Designing a minibinder against a zinc-dependent alcohol dehydrogenase

A tyrosine on a helix is the landmark of this site on a zinc-dependent alcohol dehydrogenase, offering an aromatic ring on a surface rich in charged side chains.

The target sequence: MKEMKTTPQQTEGTETKSKKALGDKMKAIVIHNFGDGNVLQQEEVTIPKIEQDDILVKVQAAGINPIDWKVRQGYREDFLQNNNPGILGWDVAGTVIEVGDLVTRFKPGDKIYANPSAARNGAYAEYIAIRSYEAALVPKSISVTEAAGVPLAAQTAWTGLFDKANLKADQKVLIHGASGGVGTFAVQLAKIAGAYVIGTCSKTNIDMVKSIGADQVIDYKNEDFSTKLKNIDVVLDTIGGDTQVKSLKVLKAGGILVSTVGINAAEKSPRPDVKTIGYYSIGNGAKLAEIGGLIEKGLIKIIIDRTFPLENVREAHQLSETHHAKGKIILTIDQKTNG

The starting minibinder, 94 residues long: MISKKILKKFFKQFKENGYEEVFSKLDEDDLSEETVFEFFKKNAEELGLLDEDGKPDYDYFMNKFAEVFSQNGSDLDEDEFDQIVNVFRKFFLQ

In silico complex, binder last:
Amino acid sequence: MKEMKTTPQQTEGTETKSKKALGDKMKAIVIHNFGDGNVLQQEEVTIPKIEQDDILVKVQAAGINPIDWKVRQGYREDFLQNNNPGILGWDVAGTVIEVGDLVTRFKPGDKIYANPSAARNGAYAEYIAIRSYEAALVPKSISVTEAAGVPLAAQTAWTGLFDKANLKADQKVLIHGASGGVGTFAVQLAKIAGAYVIGTCSKTNIDMVKSIGADQVIDYKNEDFSTKLKNIDVVLDTIGGDTQVKSLKVLKAGGILVSTVGINAAEKSPRPDVKTIGYYSIGNGAKLAEIGGLIEKGLIKIIIDRTFPLENVREAHQLSETHHAKGKIILTIDQKTNG
Amino acid sequence: MISKKILKKFFKQFKENGYEEVFSKLDEDDLSEETVFEFFKKNAEELGLLDEDGKPDYDYFMNKFAEVFSQNGSDLDEDEFDQIVNVFRKFFLQ
Repeated sequence: MKEMKTTPQQTEGTETKSKKALGDKMKAIVIHNFGDGNVLQQEEVTIPKIEQDDILVKVQAAGINPIDWKVRQGYREDFLQNNNPGILGWDVAGTVIEVGDLVTRFKPGDKIYANPSAARNGAYAEYIAIRSYEAALVPKSISVTEAAGVPLAAQTAWTGLFDKANLKADQKVLIHGASGGVGTFAVQLAKIAGAYVIGTCSKTNIDMVKSIGADQVIDYKNEDFSTKLKNIDVVLDTIGGDTQVKSLKVLKAGGILVSTVGINAAEKSPRPDVKTIGYYSIGNGAKLAEIGGLIEKGLIKIIIDRTFPLENVREAHQLSETHHAKGKIILTIDQKTNG
Repeated sequence: MISKKILKKFFKQFKENGYEEVFSKLDEDDLSEETVFEFFKKNAEELGLLDEDGKPDYDYFMNKFAEVFSQNGSDLDEDEFDQIVNVFRKFFLQ
């Protein structure tokens, strides 16, 4: 009567993920419509099925970024056509539960972080499916909660400063929004590169921005940086508008402005002797692993304004929409443990 | 299949990121999904696409491809990148 071996379940890693995806539910914050924060609703939804190049991750924390509430407002009009219901959040840290057949860089139990594609359902949930190439192992020197603050902002800063602007040692870089999510990583990465780092922020954040490596900090409300600065090699613009236009005045001939918010304002400026480029970053596990190496060395501090439980996502979005958060805003996801 | 326009954007990104000499070997008159896959496989060592055992591996390929595209949002969008991923996924699943 006893059948203790020959259980075919030794290959059941895929079978387990199939059974979890079929009939298993998870808590998530969803949207059914675009709109203000009132569209964010907690529901039980099916745990995502993974494809051959996915990892299934038990979410422990998710970072908040402006793209989250921009998509909520309809920035990506096709999002709800492809994801029904929609789940936001494209900064994530958690534990790998299952891996697809093509995945070789990760295994169940690994702690990972990632900036997954905003085309897919996100991390405001107990589980997320992530392409393996978007993910990296969490640095051992930081908590999983801190790790969720890293992927999008750090990769955006890296891409702008190094891949687009080719920032070099002894160059001068002006970083707008230096106390924000992207800005706090940009200041530290630029300093690691040996640049002279100038940040703009409000008066209350000057000490923090200096503490993470800025050589000079300008209070943008009480000072006009365009009358104080000249011969800047690189500007990282997270603000746009009039700030972007003024930034062209401080650039040296041959200098570059890189922008996370597009180049529309700068197109009207008569500085043909400078470069301008709008950009975005695609999630990249290799780049993230390199950033993780710097974190392991203690060279980058992760600045977190506030942590909210997932059910307080509306309050977290309200804080993000002020554009005044100091560093990153993190959602924590409490889940039952099957010991 | 994937359009030649998308493939040329893809090759341009590699060329602009230090691989111009490798891509000088590419026969742009004989582009198919198979010939592109074989080109990357043949040149995998120079392109940094081998796993720890020195073998072509899908996960290592995609990790490198994502790295190369992280700074080029002006030329390829996510949808076009996904089409490239689908080409290589198909061949690794065979």

Every outcome here rests on an assessment of predicted structures, so contacts and outcomes alike are computed, not measured. Each round alters the best design so far, called the reference, and all substitutions are in the binder.

Round 1 changes F to Y at position 81 and R to M at position 89, both in helix 5. F81 rests against target Y133, while R89 forms a salt bridge with target D53 near the like charge of target R131. The predicted effect is strongly negative. No reliable binding pose emerges. The added hydroxyl may suit a nonpolar contact poorly, but the two substitutions cannot be separated.

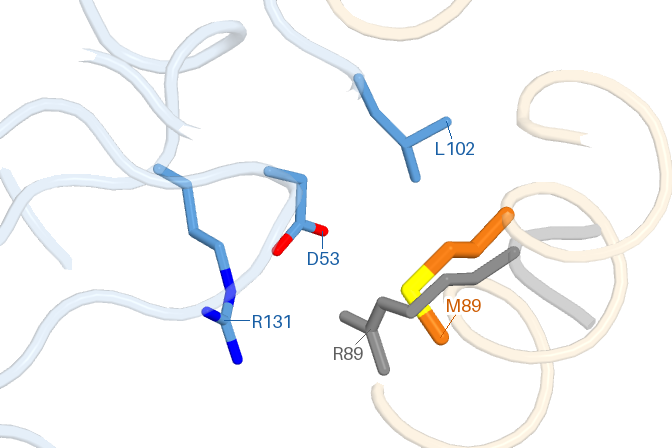
R to M at position 89, laid onto the reference pose near target D53, L102 and R131, with the old side chain gray, the new one orange and target residues blue. Throughout, dashed lines are the polar contacts of just the one model drawn; only those that persist from model to model count as bonds in the text.

Round 2 makes M to L at position 62, N to Y at 63 and Q to N at 71. In helix 4, M62 touches target Y133, and N63 touches target R105 and A286, hydrogen bonding to the latter's backbone. Loop residue Q71 meets target D163 and, through its own backbone, K164. Predicted binding is essentially unchanged, and the reference stays. L62 and Y63 keep the same packing partners, but the hydrogen bonds from 63 and 71 disappear, suggesting that neither is essential.

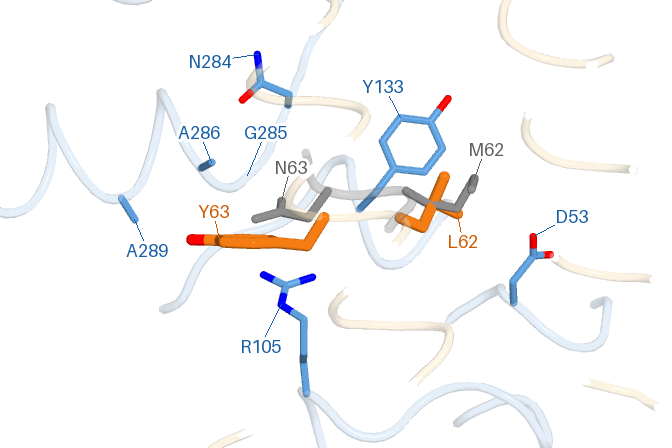
N to Y at position 63 and M to L at 62, with target R105, Y133 and A286.

Round 3 tries Y to F at position 58, M to Q at 62 and Q to E at 71. Y58, in helix 4, hydrogen bonds to target D53 and leans on target L102; M62 and Q71 lie against target Y133 and D163, respectively. The set is expected to hurt badly, and the binder cannot be placed with confidence. Plausible causes are the missing hydroxyl, a polar amide against the target's ring, or an acid beside D163.

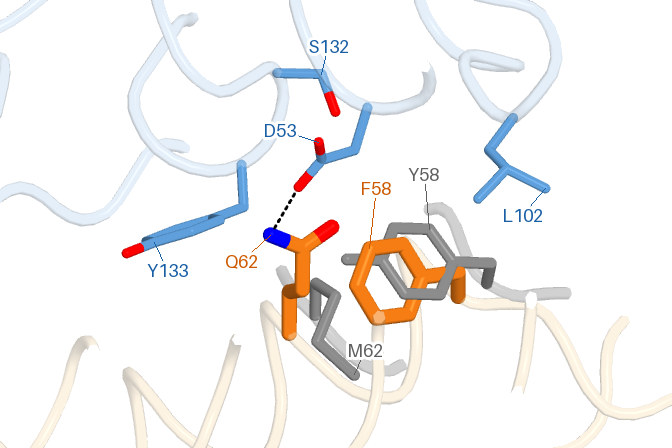
Y to F at position 58 and M to Q at 62, with target D53, L102 and Y133.

Round 4 changes D to R at position 59 and E to D at 78. In helix 4, D59 pairs with target R105 and hydrogen bonds to the nearby target backbone and S132. In helix 5, E78 reaches target R76 and S117. Predicted binding is far weaker, with no dependable pose. An arginine facing R105 probably turns attraction into repulsion, though the shorter acid at 78 may contribute.

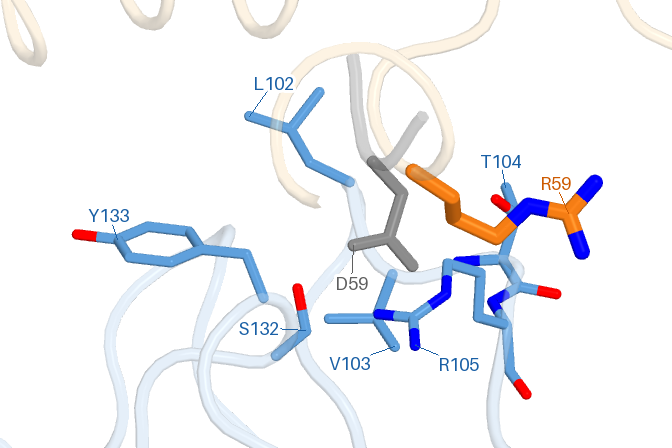
D to R at position 59, laid onto the reference pose beside target T104, R105 and S132.

Round 5 substitutes F to L at both positions 81 and 92 in helix 5. F81 contacts target Y133, whereas F92 only grazes target L102. This is predicted to be very harmful. Neither leucine holds a steady contact, and binder L93 loses target Q52. The smaller side chains may simply fall short of the surface.

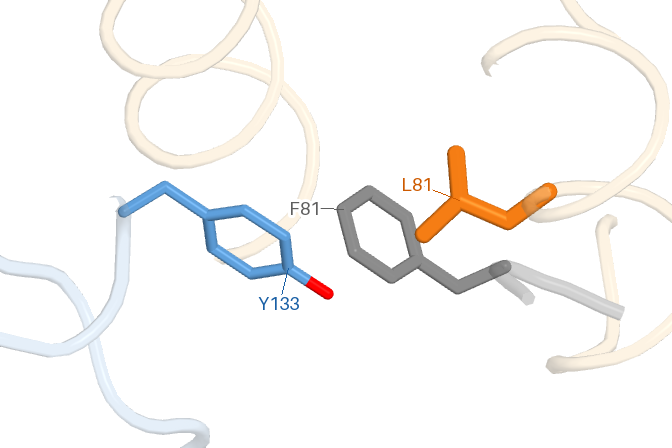
F to L at position 81, with target Y133.

Round 6 makes Q to D at position 71 and G to D at 73, in the loop between helices 4 and 5. Q71 engages target D163 and K164, and G73 brushes that lysine. The predicted effect is neutral, and the pair is not kept. The new acids make almost no contact, but the pose shifts: binder D57 gives up its hydrogen bond to target T104 and, along with binder Y60, engages target R105. Gains and losses seem to cancel.

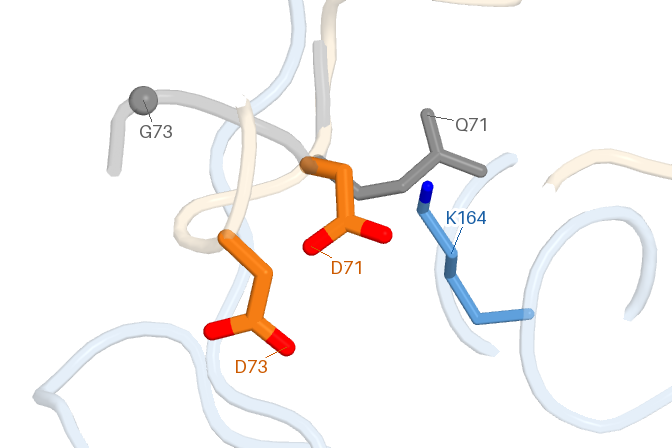
Q to D at position 71 and G to D at 73 near target K164, with the old binder laid onto the new pose.

Round 7 combines Y to W at position 58, E to K at 67 and F to H at 81. On the target, Y58 touches D53 and L102, E67 of helix 4 touches A286, and F81 touches Y133. Predicted binding is weaker. W58 adds packing against Y133 but loses the hydrogen bond to D53, K67 pairs with target E290, and H81 lies against target I282. The lost bond or the more polar ring at 81 may outweigh the new salt bridge.

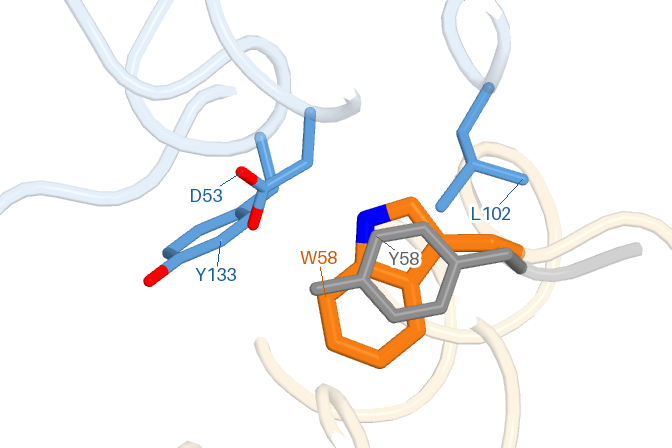
Y to W at position 58, with target D53, L102 and Y133.

Round 8 tries D to N at position 57, M to E at 62 and E to D at 78. Loop residue D57 hydrogen bonds to target T104, M62 covers target Y133, and E78 pairs with target R76. The predicted effect is sharply negative, leaving no trustworthy pose. A charge against the aromatic ring is a reasonable suspect, since leucine is tolerated at 62, but the shortened acid at 78 is also shared with round 4.

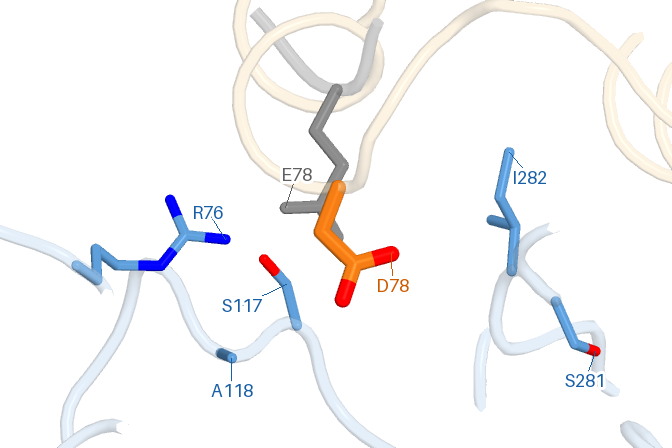
E to D at position 78, with target R76 and S117.

Round 9 changes L to M at position 76, R to G at 89 and F to Y at 92. The loop backbone at L76 bonds to target Y280, R89 pairs with target D53, and F92 skims target L102. These are predicted to be harmless but no improvement, so the reference stands. M76 keeps the backbone bond, Y92 settles against L102, and binder N63 and N86 gain hydrogen bonds. The salt bridge from 89 appears dispensable, at least alongside these gains.

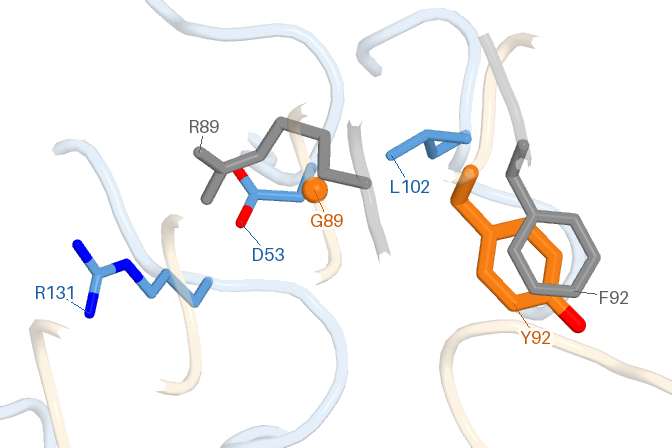
R to G at position 89 and F to Y at 92, with target D53, L102 and R131.

Round 10 makes D to S at position 57 and R to E at 89, replacing partners of target T104 and D53. Predicted binding is much weaker, and no convincing pose is found. Since glycine is tolerated at 89, repulsion between the new glutamate and D53 seems likelier than mere loss of the salt bridge. The serine could also matter.

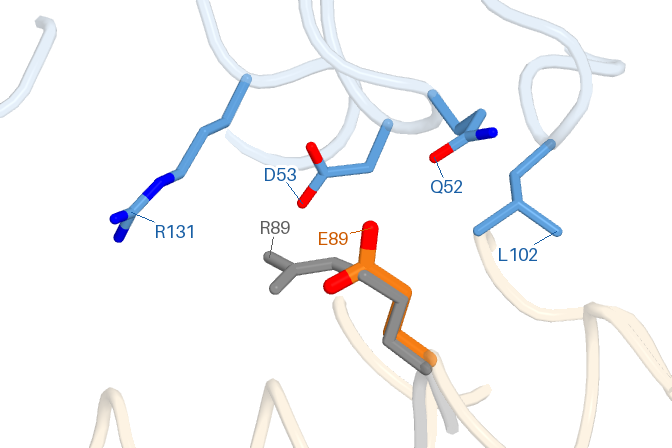
R to E at position 89, with target Q52, D53, L102 and R131.

Round 11 changes S to D at position 74, in the loop, and N to D at 86, in helix 5. Neither original residue has a steady target contact. The pair is expected to help, and the variant becomes the reference. The aspartates make no lasting contact either, so direct contacts do not explain the gain. Longer-range attraction to the site's basic residues is one possibility.

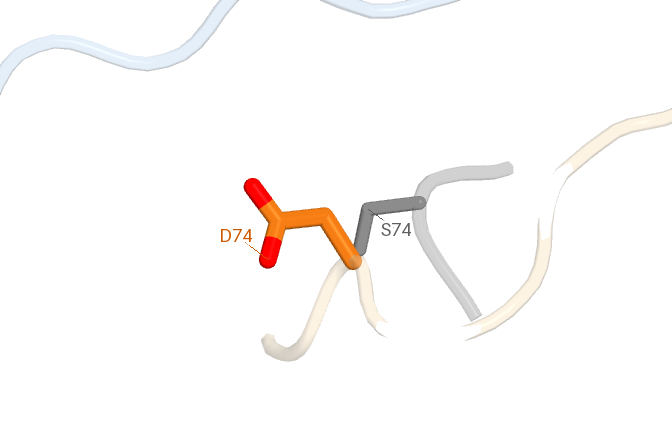
S to D at position 74, with no target residue close enough to draw.

Round 12 tries E to I at position 67 and F to N at 81. In the new reference, E67 just reaches target N284 and F81 sits against target I282. The predicted effect is strongly negative. Both replacements keep those partners, yet the pose shifts, with binder D59 losing its packing on target S132 and Y133, and binder N63 its backbone bond to N284. Every variant lacking F81 fares worse, which suggests that its nonpolar ring helps seat the binder, although it is never changed alone.

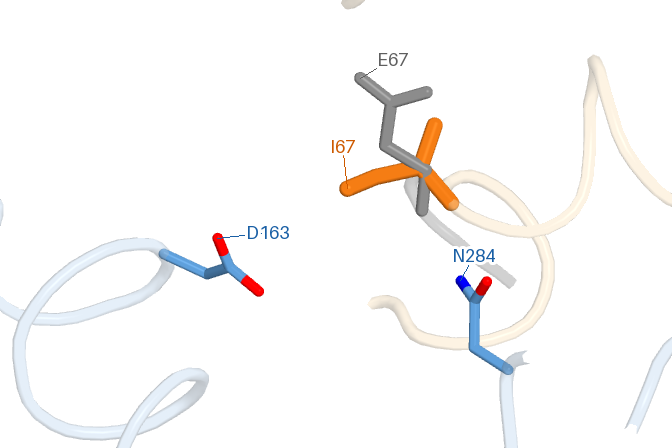
E to I at position 67, with target D163 and N284.

Round 13 makes D to E at positions 57 and 59, and N to Y at 63. Both aspartates pair with target R105, D59 also contacts target S132 and Y133, and N63 meets target N284 and A286. Predicted binding is about the same, and the reference is retained. Both salt bridges go, but E59 hydrogen bonds to target T104 and S132, Y63 reaches Y133, and binder E52 picks up R105. These contacts probably compensate.

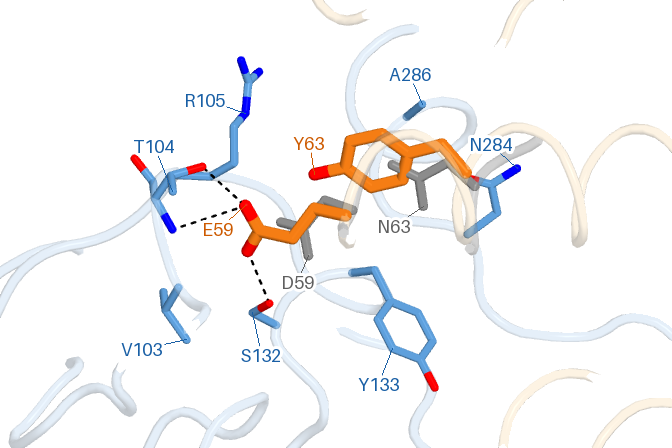
D to E at position 59 and N to Y at 63, with target T104, R105, S132 and Y133.

Round 14 changes E to I at position 78, D to K at 79 and L to A at 93, all in helix 5. E78 pairs with target R76, D79 has no steady partner, and L93 touches target Q52 and L102. The predicted effect is positive, and this becomes the reference. I78 lies against target Y280 and bonds to it through its backbone. K79 forms a salt bridge with target D78, rests on target F79 and hydrogen bonds to target Q81, while A93 keeps only Q52. Binder D77 takes over R76, so the gain plausibly comes from widening the interface while preserving that charge pair, though no single substitution can be credited.

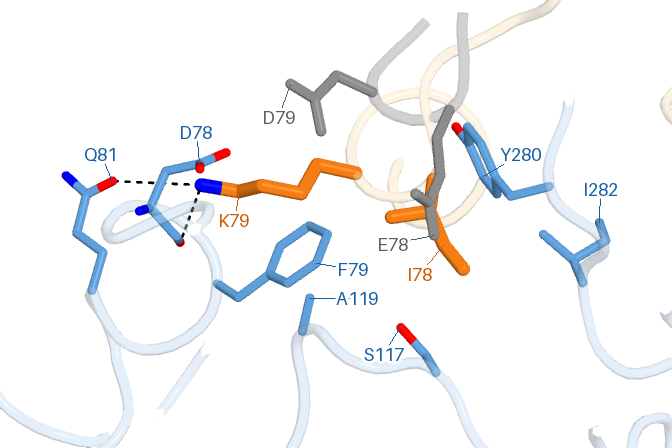
E to I at position 78 and D to K at 79, with target D78, F79, Q81 and Y280.

The best design carries the substitutions of rounds 11 and 14, with a confidently modelled interface and far stronger predicted binding than the start: MISKKILKKFFKQFKENGYEEVFSKLDEDDLSEETVFEFFKKNAEELGLLDEDGKPDYDYFMNKFAEVFSQNGDDLDIKEFDQIVDVFRKFFAQ

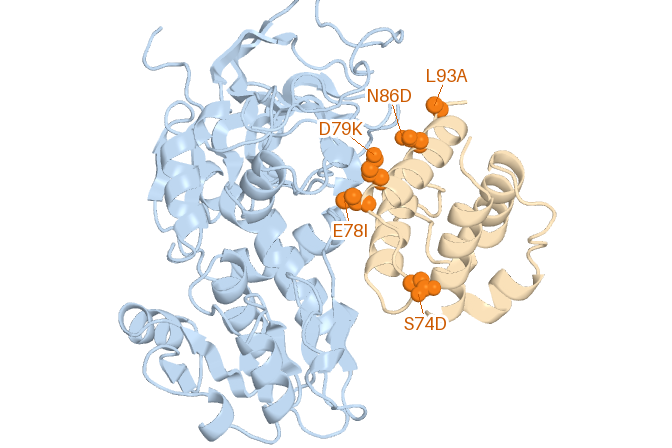
The final complex, with the target pale blue, the binder pale orange and side chains that differ from the start as orange spheres.

The predictions favor a binder that meets target Y133 and I282 with nonpolar side chains: methionine or leucine at 62, phenylalanine at 81, and the unvaried A66 and V85. Around that patch, they favor tyrosine at 58 for target D53, an acid at 59 near target R105 and S132, and an acid within reach of target R76. Isoleucine at 78 with lysine at 79 extends the modelled interface, and aspartates at 74 and 86 are predicted to help as a pair. Positions 63 and 71 tolerate some variety. Since substitutions always come in groups, the cautions are inferences: avoid polar side chains at 62, a positive charge at 59, an acid at 89, and replacing the phenylalanine at 81.